# Designing a minibinder for an Hpt domain

The target is an Hpt domain-containing protein from Paraburkholderia phenoliruptrix.

Target sequence: MNRSPEPFDRRYLHALVEEGLNLSAFLDGWCQAMCDDLNRLRELQREGDFAPVPRLLHRLSGALGLVGAHSLMEALRQGQAAASGQDGASIDLLAERIQTLIGQLQAVGDEHGAACHD

Starting binder, the first reference: PIEESKEAVKEIVKEIAKSLGSEHSDKIAIIVERLMNQLVYDGLPDDEDEIKDLVEDFIDFMARVLEKQ

Here is the predicted structure of the unmutated complex.
Amino acid sequence: MNRSPEPFDRRYLHALVEEGLNLSAFLDGWCQAMCDDLNRLRELQREGDFAPVPRLLHRLSGALGLVGAHSLMEALRQGQAAASGQDGASIDLLAERIQTLIGQLQAVGDEHGAACHD
Amino acid sequence: PIEESKEAVKEIVKEIAKSLGSEHSDKIAIIVERLMNQLVYDGLPDDEDEIKDLVEDFIDFMARVLEKQ
């Protein structure tokens, strides 16, 4: 019986539930905040303004840590250490991976209750 | 080493959550301490400065999410 590793860690989600959070509401807010951060990253790339990018990537990494997305969290940390966000193609690849994770966690939130349809 | 990291997490969370000023601050502190201890156990942060940065991000994010509920 094969197990595929998930891009997030359900232990972190279970901890939230054990502490009394509404998982569906938390994941809705998490996904919205991540979408907002990705939109800002895209805007900074379009403007050619790379000064705020390392802080934004660090913030994204922290949000990924809340859901136990360890592999992606490490990829962002390595990108921060290697460069100040100079490679647009590398940032696009990371953003695409985060977008996929958002969709997966939106589905998890939908399974556990009402979700924001907007 | 792990016990020292847990103590550092506890003190950092206490300090930052104190400045939050939210009625949720006690709950946020408990959750963030628990998740950050798990991250430290999983070997993600490299040093105490990174722990502090992540705790700040965790607390800010939790406050945003909980206050919108």

All structures and outcomes here are computed predictions, not laboratory measurements.

## The binder's loop and its neighbours

In simulations of the complex, the variant with L44→I, D46→Q and L54→K is predicted to bind less favorably than the reference. In the loop, I44 still meets the target's H70 and M73, but loses leucine's contact with E74 and its backbone hydrogen bond to R77. Q46 gives up a salt bridge to that arginine, and K54, on helix 3, brings a positive charge near it, which is probably unwelcome.

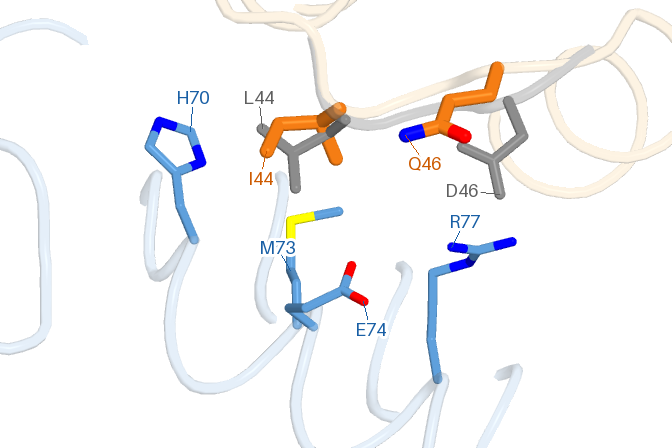
L44→I and D46→Q near the target's H70, M73, E74 and R77, with old side chains in gray, new ones in orange and target residues in blue. These views use one predicted model apiece and draw its polar contacts as dashes; some don't hold up in repeat predictions, and the text doesn't count them.

After L39→E, L44→I and Q69→K, predicted affinity is lower. L39, on helix 2, lay against the target's Y12 and M73, with a backbone hydrogen bond to Y12; glutamate only grazes the target's R11. I44 comes away altogether, and K69 loses an already faint contact. A charge likely suits the greasy site at 39 poorly.

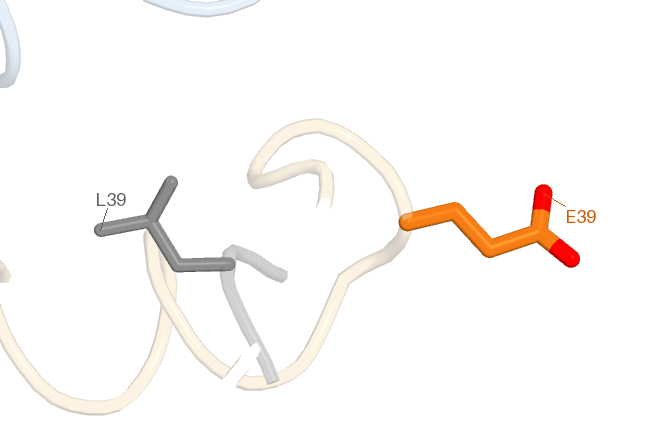
L39→E, with the old binder laid onto the new pose and no target residue close enough to be drawn.

## The two helical faces

Following I30→F, E50→R, M62→I and Q69→E, computed affinity decreases sharply. F30 gains contact with the target's E19, but I62 no longer reaches the target's F26, and E69 touches nothing consistently. R50 replaces a salt-bridge partner of the target's R77 with a residue of like charge. The whole binder shifts, so the cost is hard to assign.

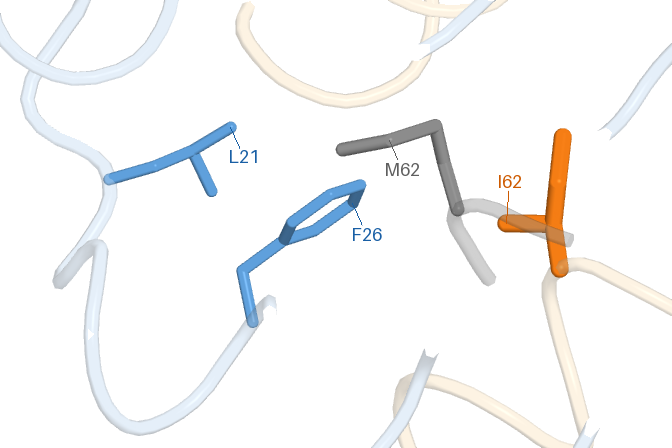
M62→I beside the target's L21 and F26.

The variant with L39→K, D42→G, L44→I and F61→D seems, as modelled, to bind far less strongly than the reference. It cannot be placed reliably, so we can only read what was removed. D42 paired with the target's R11 and hydrogen-bonded to Y12, while F61 sat among the target's W30, A33, A63 and L66. Burying an aspartate in that hydrophobic pocket should be expensive, though the other mutations may contribute.

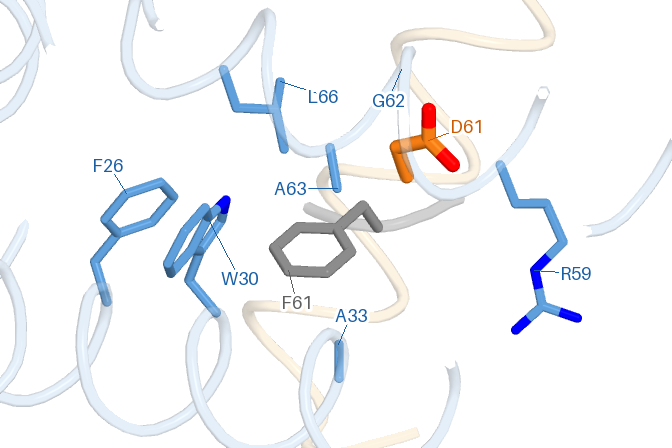
F61→D among the target's F26, W30, A33, A63 and L66.

The binder is next changed by I30→V, I31→L and L66→R, and predicted binding is impaired. L31 keeps the target's E19 but trades L21 for L16. V30 and R66 remain marginal, brushing the target's E19 and L21 as their predecessors did. The binder's D46 also loses its salt bridge, but these small differences offer no clear explanation.

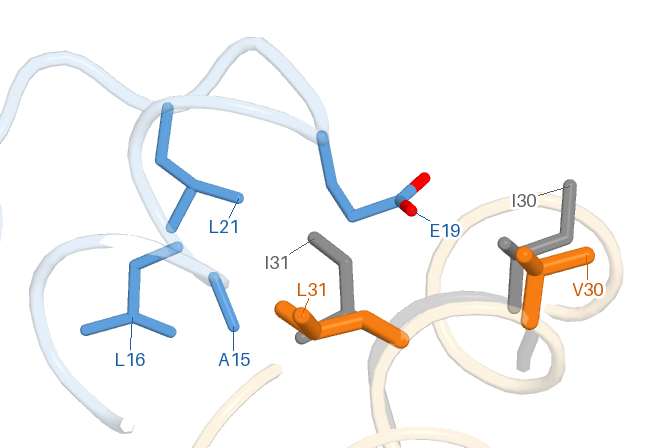
I31→L and I30→V near the target's A15, L16, E19 and L21.

The substitutions D46→T, F58→A and M62→N greatly reduce predicted affinity. F58 lay across the target's G62, G65 and L66, where the glycines leave a flat stretch of helix well suited to a ring. Alanine scarcely reaches it, and N62 only skims the target's F26. In the loop, both T46 and L44 let go of the target's R77. Lost hydrophobic coverage is a plausible cause.

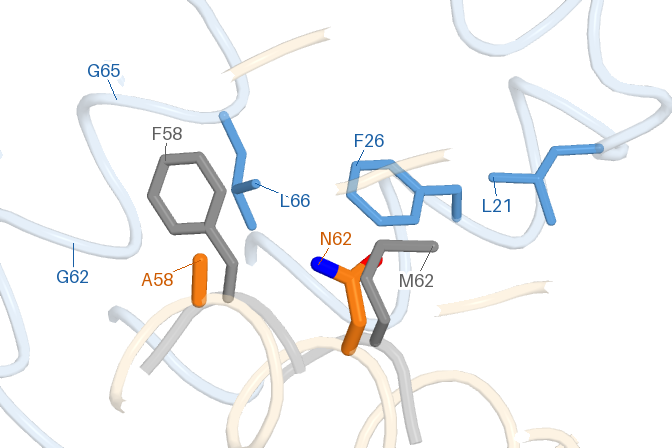
F58→A and M62→N facing the target's L21, F26, G62, G65 and L66.

In simulations, the variant with R34→H, Q38→W and F61→I is expected to bind much less favorably, and no dependable arrangement emerges. R34 had salt bridges to the target's E18 and E19, which a short, mostly neutral histidine is unlikely to reproduce. Tryptophan adds bulk where Q38 met the target's Y12. I61 is hydrophobic, but its branched shape may fill the pocket by the target's W30 poorly.

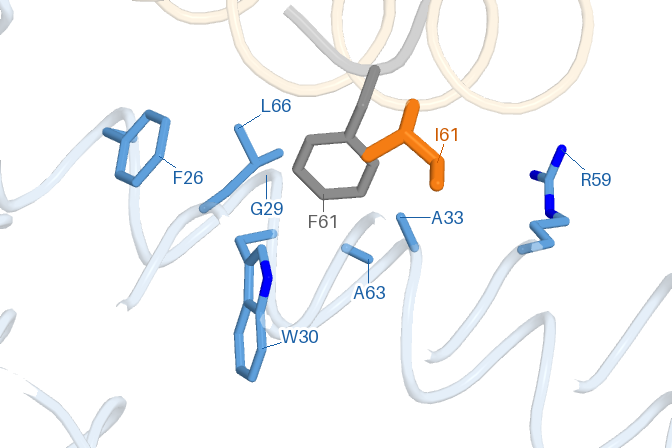
F61→I surrounded by the target's F26, W30, A33, A63 and L66.

After I30→V, R34→G and F58→Y, modelled affinity is lower. V30 is still peripheral, but glycine gives up all of R34's contacts and may loosen helix 2, where L39 loses its hold on the target's Y12 and M73. Of the target residues beneath the old phenylalanine, Y58 retains only G62.

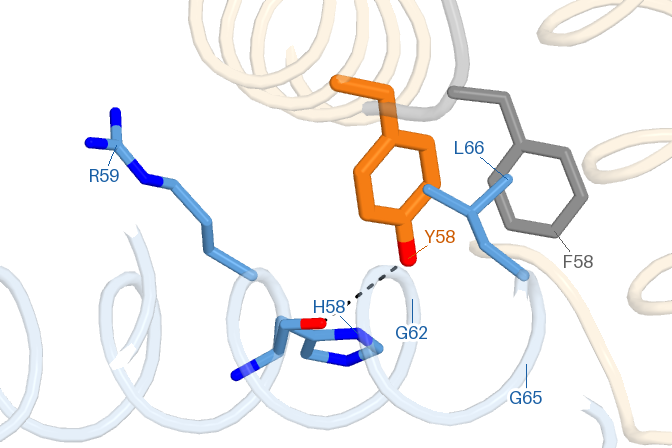
F58→Y against the target's H58, G62, G65 and L66.

## From the target's Y12 to its W30 pocket

Following Q38→M, L39→A and L44→M, predicted affinity increases. M38 lies against both R11 and Y12 of the target and gains a backbone hydrogen bond to Y12. A39 sheds leucine's side-chain contacts but keeps its own backbone bond to Y12, and M44 stays on the target's H70 and M73. The binder's D42 gains a hydrogen bond to H70, and its D57 reaches the target's G62.

Flexible methionines around a small alanine may let this end settle more snugly, though none can be credited alone. The binder's D46 loses its salt bridge here too, so that pair appears dispensable. All three mutations carry forward into the new reference.

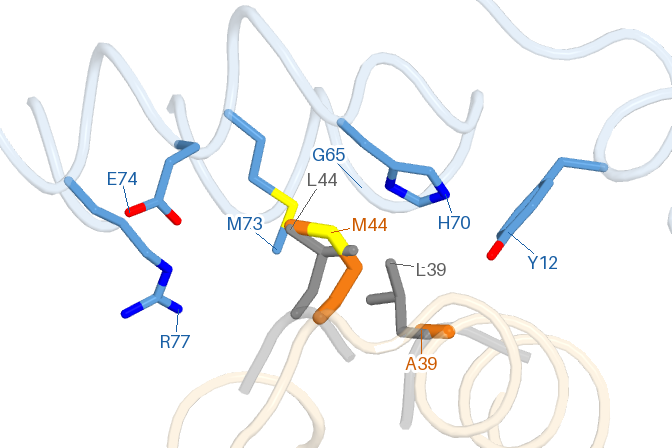
L44→M and L39→A near the target's Y12, H70, M73, E74 and R77.

With R34→H, D53→E and L54→M, the binder seems, as modelled, to hold the target far less strongly. H34 hydrogen-bonds to the target's E19, but both of arginine's salt bridges go. E53 pairs with the target's R55, and M54 moves from the target's M73 to H58. The binder slides and A39 loses its bond to the target's Y12, so the new contacts may simply reflect a poorer seating.

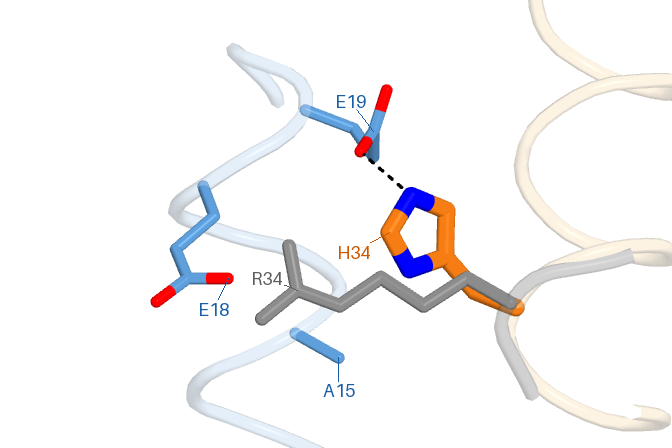
R34→H opposite the target's A15, E18 and E19.

When the binder is changed by K27→I, F58→L and F61→L, predicted binding is severely impaired. I27 only brushes the target's L21, on which the lysine rested. L58 loses the target's G65, and L61 keeps the target's A63 and L66 while losing W30, A33 and M34. Both leucines preserve hydrophobicity, which suggests that the reach and flatness of the rings matter too.

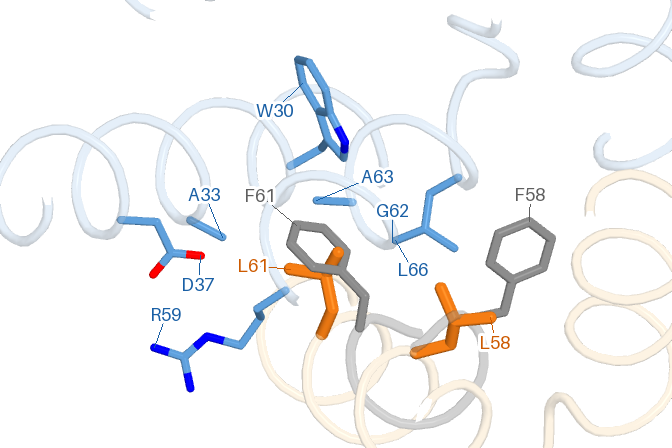
F61→L and F58→L near the target's W30, A33, G62, A63 and L66.

Together, L35→F, M38→F, M44→Q and R64→L strongly reduce computed affinity. F35 adds contact with the target's L16, and F38 stays against R11 and Y12, but both 38 and the binder's D42 lose their hydrogen bonds to Y12. The new rings may crowd that tyrosine. Polar Q44 leaves the target's H70 and M73, and L64 forfeits a salt bridge to the target's D37.

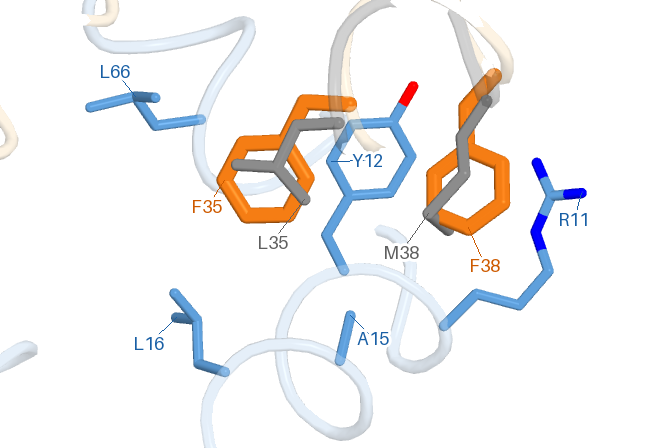
L35→F and M38→F around the target's R11, Y12, L16 and L66.

The variant with M44→L, F58→Y, R64→E and Q69→A is predicted to bind less favorably than the reference. L44 keeps methionine's partners. Y58 retains the ring's contacts this time and adds a hydrogen bond to the backbone of the target's G65, while E64 swaps the target's D37 for R59 as its salt-bridge partner. A69 draws back from the target's A25, and the binder's D42 loses its bond to H70. With gains and losses so balanced, the contacts do not explain the drop.

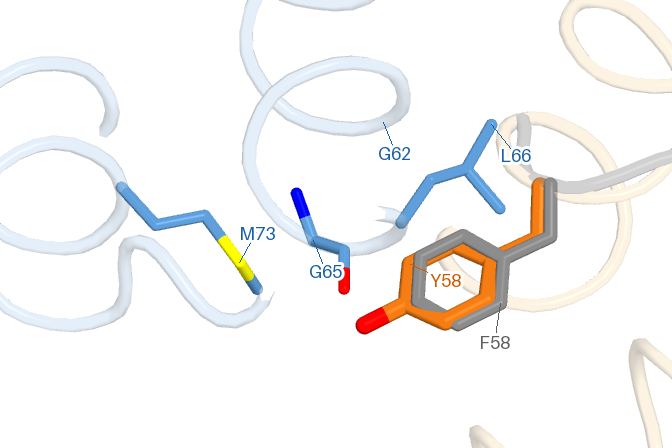
F58→Y beside the target's G62, G65, L66 and M73.

## The acidic edge and the hydrophobic centre

After K27→Q, I30→R, E50→Q and E67→D, predicted affinity is higher. Where isoleucine hardly reached the target's E19, R30 lies along it, forms a salt bridge and hydrogen-bonds to its backbone. Q27 loosens contact with the target's L21, Q50 grazes the target's R77, and D67 makes no lasting contact. The binder's Q69 also gains a bond to the backbone of the target's A25. An arginine facing an acidic edge is the likeliest source of the gain, though it is not tested alone. This variant, with all four mutations, becomes the reference.

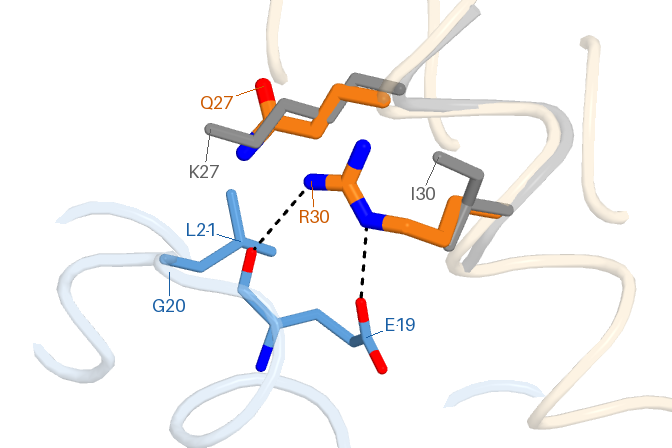
K27→Q and I30→R near the target's E19, G20 and L21.

Following R34→H, P45→L and D53→E, modelled affinity decreases. H34 keeps the target's A15 and hydrogen-bonds to E19, but loses E18 and the salt bridges. E53 settles against the target's H58. Position 45 stays out of contact, although removing its proline may relax the loop, since M44 leaves the target's M73. Even with R30 present, histidine appears a poor stand-in for R34.

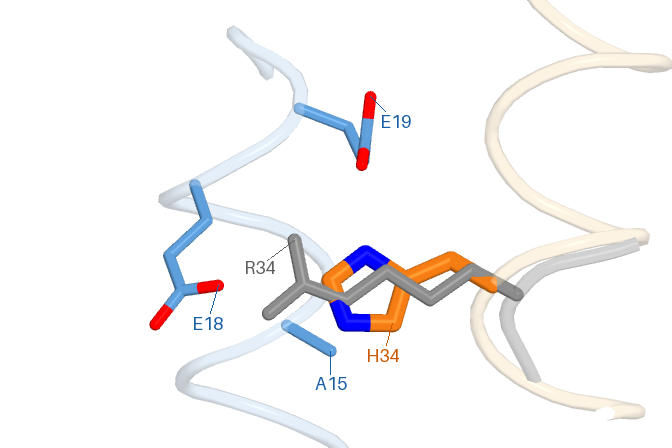
R34→H facing the target's A15, E18 and E19.

The variant with I31→R, M38→F, F61→V and M62→L seems, by prediction, to bind far less strongly, and its position on the target is unresolved. Arginine puts a charge where I31 met the target's L21 and E19. F38 and L62 replace adaptable methionines that lay against the target's Y12 and F26, respectively. Valine is probably too small for the pocket F61 filled.

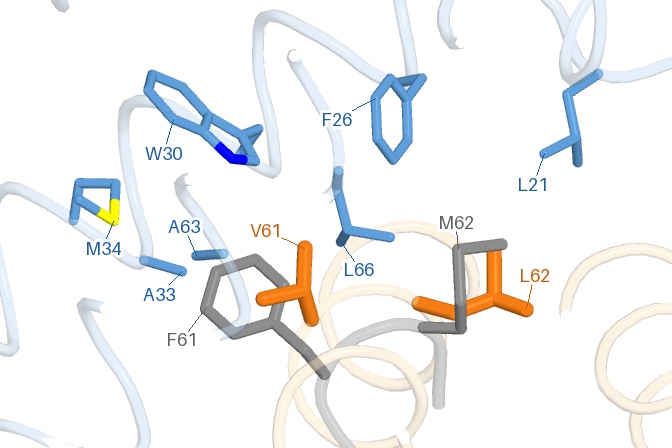
F61→V and M62→L near the target's F26, W30, A33, M34, A63 and L66.

The binder is changed by R30→F, D42→P, F58→W and R64→W, and predicted binding is heavily impaired. No trustworthy complex is available to inspect. The mutations remove the side chains that formed salt bridges with the target's E19, R11 and D37. Proline may also distort the end of helix 2, and tryptophan may be too broad for the site at 58.

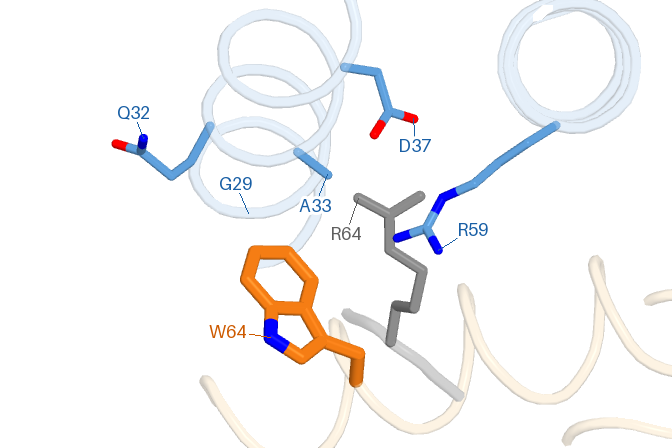
R64→W near the target's G29, Q32, A33, D37 and R59.

## The whole interface

The best design combines Q38→M, L39→A and L44→M with K27→Q, I30→R, E50→Q and E67→D. It is predicted to bind better than the starting binder, with a confidently modelled interface.

Final sequence: PIEESKEAVKEIVKEIAKSLGSEHSDQIARIVERLMNMAVYDGMPDDEDQIKDLVEDFIDFMARVLDKQ

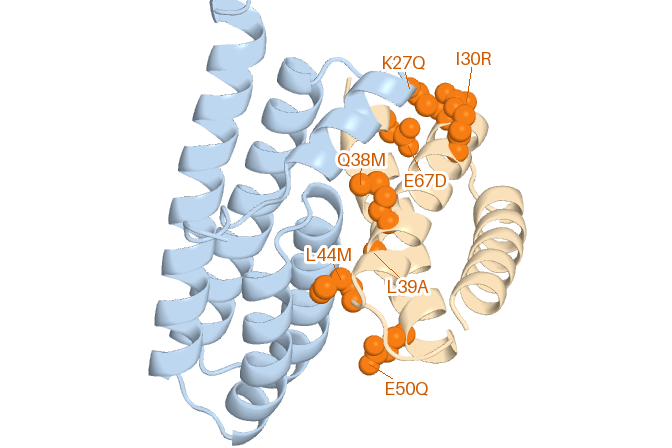
The final complex, with the target in pale blue, the binder in pale orange and side chains that differ from the start as orange spheres.

Because mutations always come in groups, each preference is an inference. On the binder's helix 3, the predictions favor phenylalanine at 61 for the pocket formed by the target's W30, A33, M34, A63 and L66, and at 58 for the flat surface over the target's G62 and G65. The binder's M62 and V65 extend this hydrophobic patch onto the target's F26.

Along helix 2, they favor arginines at 30 and 34 facing the target's acidic E18–E19 edge, with aliphatic residues at 31 and 35. Around the target's Y12, the preferred arrangement is methionine at 38, alanine at 39 and aspartate at 42, which also pairs with the target's R11. A flexible hydrophobic residue at 44 covers the target's H70 and M73, and arginine at 64 reaches its D37.

The predictions argue against replacing either phenylalanine, even conservatively, and against shortening R34. Variants with aromatic bulk at 38, a charge at 31, 39 or 61, or isoleucine or glutamine at 44 also fare worse. An extra hydrogen bond or salt bridge is not enough in itself: the favored designs gain contacts at the edges while keeping the hydrophobic centre intact.